A binder for this site on a bacterial STAS domain-containing protein has to cover exposed aromatic and aliphatic side chains while accommodating the charged and polar groups among them. Covering nonpolar surface is generally favorable, but a polar group stripped of water needs a new partner.

Target sequence: MNTPSARLLVLAGEKFSCIKIVGRANFVSSLDFKTLVNELRRRGQDYLVLDLSECALMDSTFLGVLAGLGLKNSAAQKDPCDGGIELLNPNTRISELLENLGVLHLFKVTEGPLKPPPGAESLTPAPLNHSKEEVTRACLEAHRALMDINPANVSKFKDVAQFLAENLKSRKPGE

Starting minibinder, 66 residues: GLRRRLEEIVREAAREKGVPEEEVEEVLREAEQYDEEMAILTFILFVVYVADSPEYLERILEVVRQ

Modelled complex:
Amino acid sequence: MNTPSARLLVLAGEKFSCIKIVGRANFVSSLDFKTLVNELRRRGQDYLVLDLSECALMDSTFLGVLAGLGLKNSAAQKDPCDGGIELLNPNTRISELLENLGVLHLFKVTEGPLKPPPGAESLTPAPLNHSKEEVTRACLEAHRALMDINPANVSKFKDVAQFLAENLKSRKPGE
Amino acid sequence: GLRRRLEEIVREAAREKGVPEEEVEEVLREAEQYDEEMAILTFILFVVYVADSPEYLERILEVVRQ
Repeated sequence: MNTPSARLLVLAGEKFSCIKIVGRANFVSSLDFKTLVNELRRRGQDYLVLDLSECALMDSTFLGVLAGLGLKNSAAQKDPCDGGIELLNPNTRISELLENLGVLHLFKVTEGPLKPPPGAESLTPAPLNHSKEEVTRACLEAHRALMDINPANVSKFKDVAQFLAENLKSRKPGE
Repeated sequence: GLRRRLEEIVREAAREKGVPEEEVEEVLREAEQYDEEMAILTFILFVVYVADSPEYLERILEVVRQ
């Protein structure tokens, strides 16, 4: 059996939501995750708890999507500590990746048991089909976000960003 | 072909950076589920941040651009 990609398990509450990420969060799952978070925010969910206790790894696209969502939430809330995105039980590898990218400060990091949101309803969102153009654009935007947030990331990702940008330009869906 | 050549670069980067072999095999299995274009992206993202091997990224990109 092939190793599954990340699964997103949602406890949608009235004041905040919990998203459990199970498995390896990669560029494919990052689009589903971004869509989910945007929908929860549209519904008035101002605070999100990401349960990372079963999240084995994140790729740089997922990290960039996460960082971008953290930056947008921080601007909306004016103070990352008062709201935004909480990372619950990240493993050492994920914590190191976030710190090395200089984006850990966008999040509240906690350890311990999950406290379910009051009135929570359990949801399992269906994976979405994304075009290759959507995937490529999301990857580019994620890496640009990492470079914009922390200039030390420019040397890490400039060549990946250039490759993705060139790929998008060579893609002519309308001609 | 191209996929096999890129897999060898991935394995070499993983060995040099001490990435556990089971983690490498998981990435390669994931890429097998994708077409060539998405598999290439999987390999690029692996060497850049998981293996922390930006020097190997340049090798992958040169192979892809050929």

All structures and binding effects described here are inferred by computation, not observed. Each step mutates the current lead, the best binder so far.

## Step 1: positions 30, 33, 41

Introduced together, E30Y, Q33G and L41R have essentially no predicted effect on binding. Tyr30 trades a salt bridge with target Arg24 for packing and a backbone hydrogen bond. Arg41 bonds to target Thr136 but approaches the like-charged Arg171. Gains and losses may cancel, and the starting design stays.

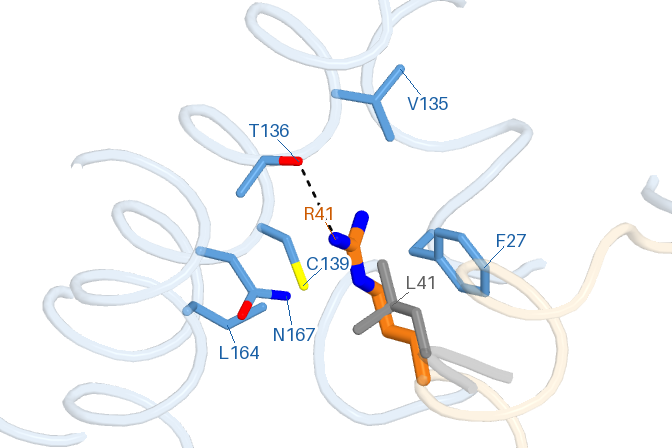
L41R near target Phe27 and Thr136, with the old side chain gray, the new orange and target residues blue. Throughout, dashed lines are the polar contacts of just the one model drawn; the discussion ignores those that don't recur across predictions.

## Step 2: positions 33, 41, 57

Q33N, L41I and L57A yield a binder predicted to grip far less firmly than the current lead. Ile41 still meets target Phe27, but Ala57 loses leucine's contact with target Val160, a plausible cause.

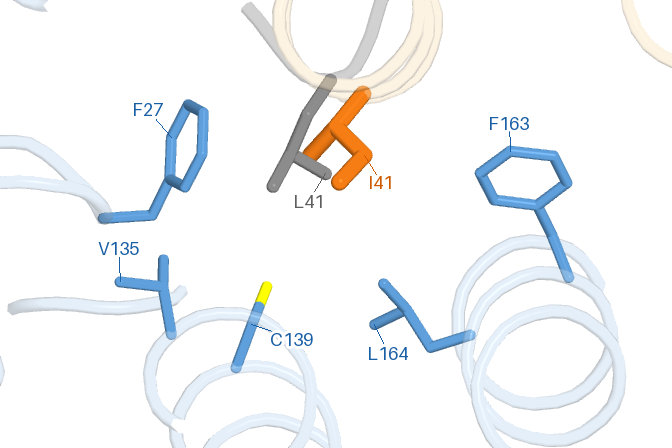
L41I beside target Phe27 and Leu164.

## Step 3: positions 38, 45, 58

The binder with M38Y, L45Q and E58Q is predicted to outbind the current lead by a wide margin. Where methionine touched only target Lys132, Tyr38 also reaches Asn2, Phe27, Val28 and Val135. Gln45 leaves target Phe27 to hydrogen-bond with Ser60 and Thr61, and Gln58 bonds to target Asp159. All three mutations carry forward.

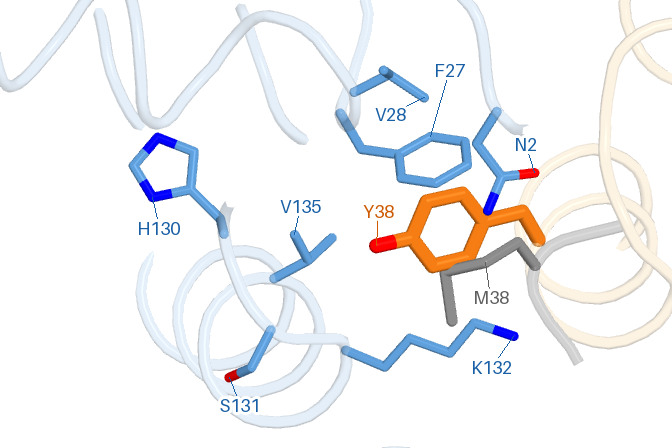
M38Y among target Asn2, Phe27, Val28, Lys132 and Val135.

## Step 4: positions 26, 35, 44

Versus the current lead, the E26D, D35A, I44A variant is computed to be much weaker. Asp26 preserves the salt bridge to target Arg24. The likelier costs are Ala35, which forfeits polar bonds to target Asn2 and Lys132, and Ala44, which withdraws from target Phe163 and only grazes Val160.

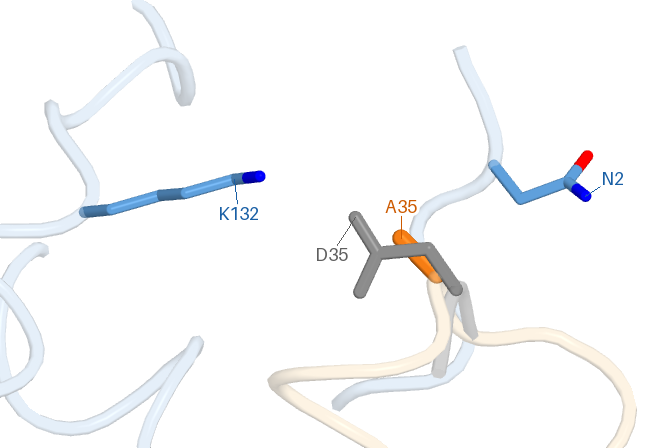
D35A beside target Asn2 and Lys132.

## Step 5: position 45

The binder bearing Q45L is expected to stick about as well as the current lead. Leucine exchanges hydrogen bonds to target Ser60 and Thr61 for contact with Phe27. This reversion suggests that the gain in step 3 owes more to M38Y, E58Q or both. Gln45 stays.

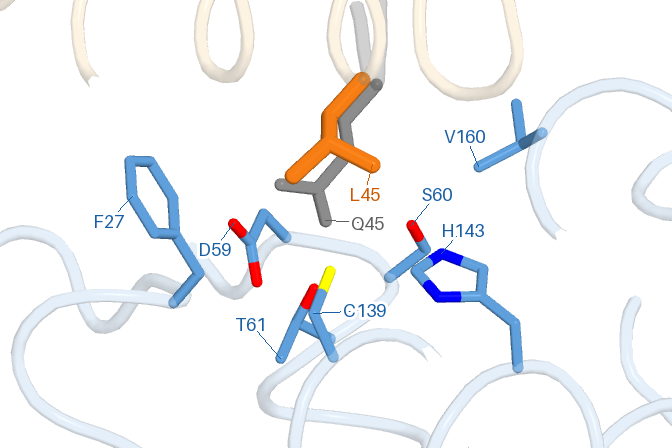
Q45L near target Phe27, Ser60 and Thr61.

## Step 6: position 49

In this binder, Y49H leaves predicted binding about unchanged. The smaller ring retains target Ser60 and Leu97 while releasing Asp59, Leu63 and Leu101, so tyrosine's full reach seems dispensable. The mutation is not adopted.

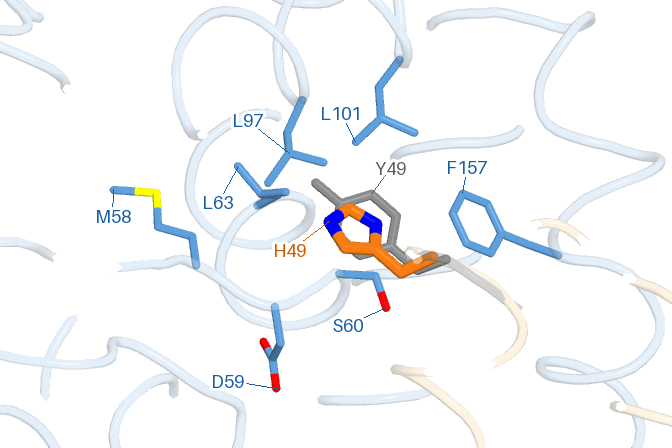
Y49H facing target Ser60, Leu63 and Leu97.

## Step 7: positions 30, 37, 49

E30H, E37N and Y49V yield a binder with a looser modelled grip than the current lead's. Replacing the glutamates removes their salt bridges to target Arg24, Lys132 and Arg171, while Val49 reaches target Phe157 but loses Leu63 and Leu101. Both charge and packing may contribute.

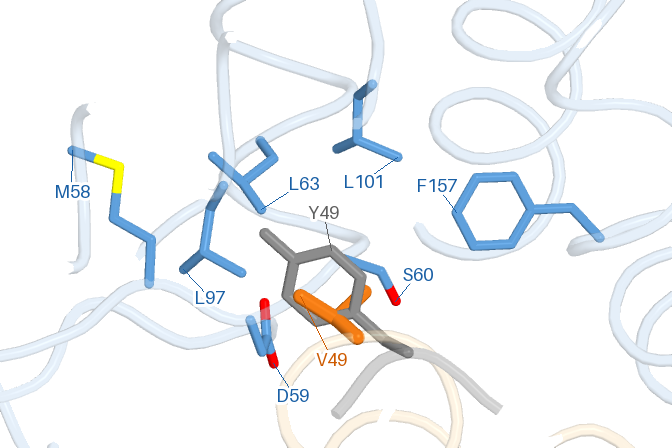
Y49V facing target Leu63, Leu97, Leu101 and Phe157.

## Step 8: positions 34, 37, 40

The binder with Y34H, E37M and I40L is predicted to fall far short of the current lead. His34 keeps target Asn2 but abandons Asn26, Phe27 and Val28, and neutral Met37 cannot form glutamate's salt bridges. Closer contact between Leu40 and target Phe163 apparently cannot compensate.

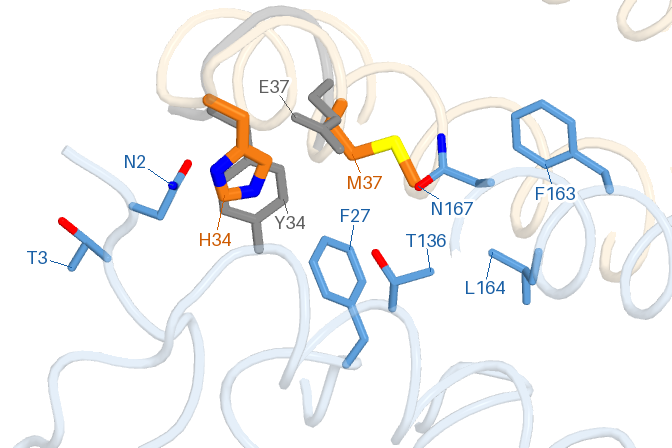
Y34H and E37M near target Asn2, Phe27 and Asn167.

## Step 9: positions 34, 38, 45

Against the current lead, the Y34L, Y38F, Q45E variant is predicted to be weaker. Leu34 touches only target Asn2, and Phe38 loses target Val28. Glu45 still forms hydrogen bonds but sets a negative charge beside target Asp59, which probably repels it.

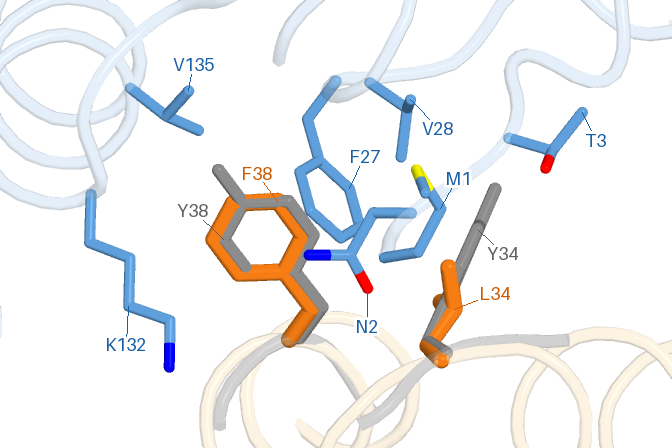
Y38F and Y34L around target Asn2, Phe27 and Val28.

## Step 10: positions 34, 38, 45 again

The binder bearing Y34M, Y38Q and Q45L is expected to stick less well than the current lead. Met34 and Gln38 each retain only target Phe27 from the tyrosines' broad footprints. Since Q45L alone is about neutral, the missing rings are the likely cause.

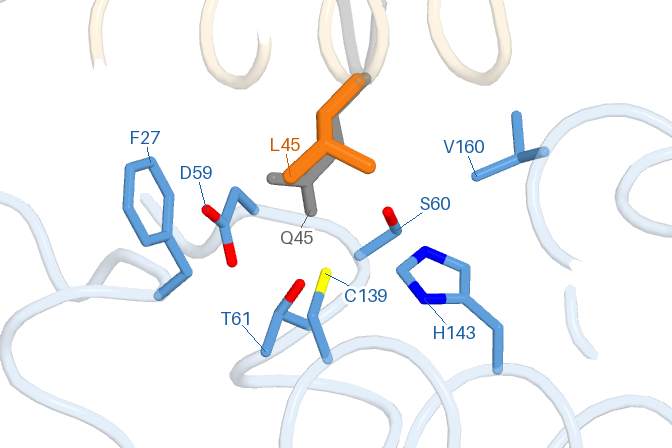
Q45L near target Phe27 and Cys139.

## Step 11: positions 26, 45, 61

Together, E26D, Q45T and L61M impair computed binding. Asp26 here touches target Arg24 without a salt bridge, and Thr45 bonds to target Asp59 but loses Thr61 and His143. The binder's Asp35 also releases target Asn2. No single cause can be isolated.

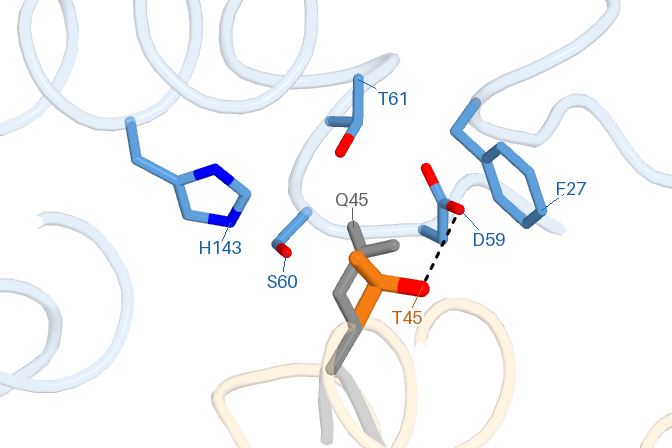
Q45T beside target Asp59, Ser60 and Thr61.

## Step 12: position 48

V48A yields a binder predicted to grip more firmly than the current lead. Valine rests against target Lys156, Phe157 and Val160, which alanine merely brushes. The contacts do not clearly explain the gain, though a smaller side chain may relieve crowding. V48A carries forward.

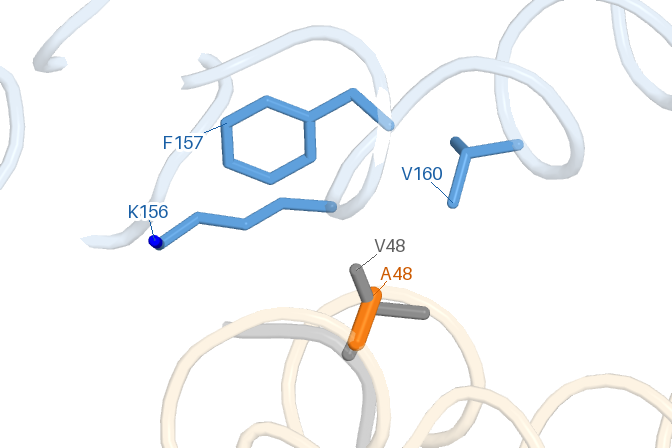
V48A against target Lys156, Phe157 and Val160.

## Step 13: positions 34, 44, 61

The binder with Y34T, I44W and L61M is predicted to underperform the current lead badly. Thr34 keeps none of tyrosine's contacts, and the binder's Asp35 and Tyr38 both lose target Asn2. Bulky Trp44 adds target Asp159 while Met61 loses target Phe163, so the cost may be shared.

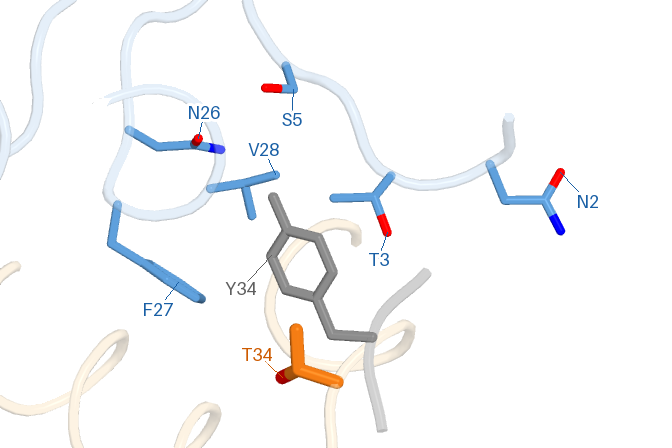
Y34T near target Asn2, Asn26, Phe27 and Val28.

## Step 14: positions 27, 41, 49

Versus the current lead, the V27T, L41I, Y49M variant is computed to be stronger. Met49 gains target Asp59 and Leu63, gives up Leu101, Lys156 and a backbone hydrogen bond, and still touches Leu97 and Phe157. Its flexible chain may fit this largely nonpolar surface better, but its effect is not isolated. Ile41 stays on target Phe27, and Thr27 skims target Arg24. All three are kept.

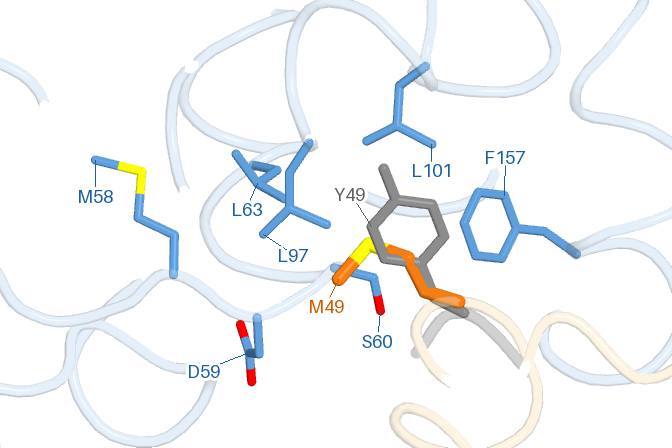
Y49M among target Asp59, Leu63, Leu97 and Phe157.

## Step 15: positions 38, 44, 52

The binder bearing Y38M, I44W and D52Q is expected to stick worse than the current lead. Met38 loses target Asn2, Val28 and Lys132, and Gln52 surrenders a salt bridge to target Lys156. Trp44 again reaches target Asp159, though its own effect remains unclear.

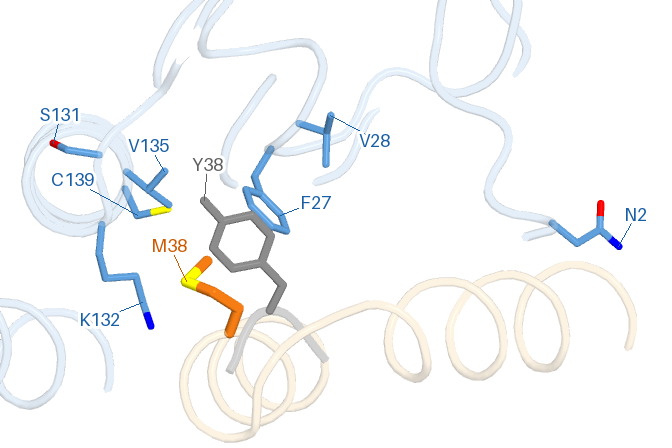
Y38M near target Phe27, Val28, Lys132 and Val135.

## What this target wants

The best design carries V27T, M38Y, L41I, L45Q, V48A, Y49M and E58Q. Its interface is confidently modelled, and it is predicted to bind far better than the start.

Final sequence: GLRRRLEEIVREAAREKGVPEEEVEETLREAEQYDEEYAIITFIQFVAMVADSPEYLQRILEVVRQ

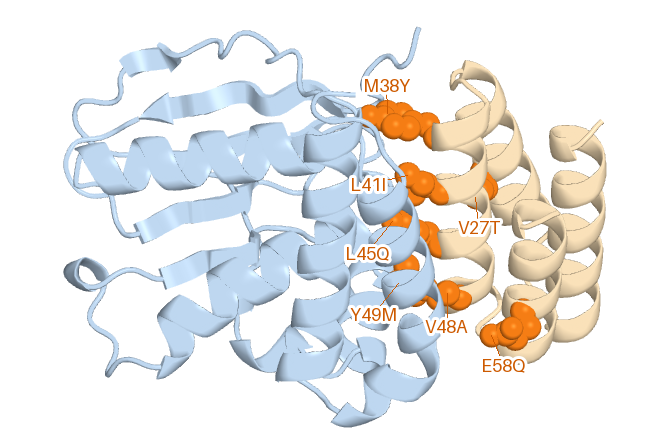
The final complex, with the target pale blue, the binder pale orange and side chains that differ from the start as orange spheres.

The predictions favor tyrosines at binder positions 34 and 38, covering target Phe27 and Val28, with the binder's Asp35 holding target Asn2 and Lys132. Aliphatic side chains at binder positions 44, 57 and 61 cover the target's Val160 and Phe163 patch. Acidic residues at binder positions 26, 30, 37 and 52 pair with target Arg24, Lys132, Arg171 and Lys156. These preferences are inferred from combined mutations.

Single mutations favor alanine over valine at binder position 48, and allow glutamine or leucine at 45 and tyrosine or histidine at 49, where the best design has methionine. The predictions discourage replacing the paired tyrosines, trimming binder positions 44 or 57 to alanine, neutralizing the salt-bridging acids, or placing a carboxylate beside target Asp59.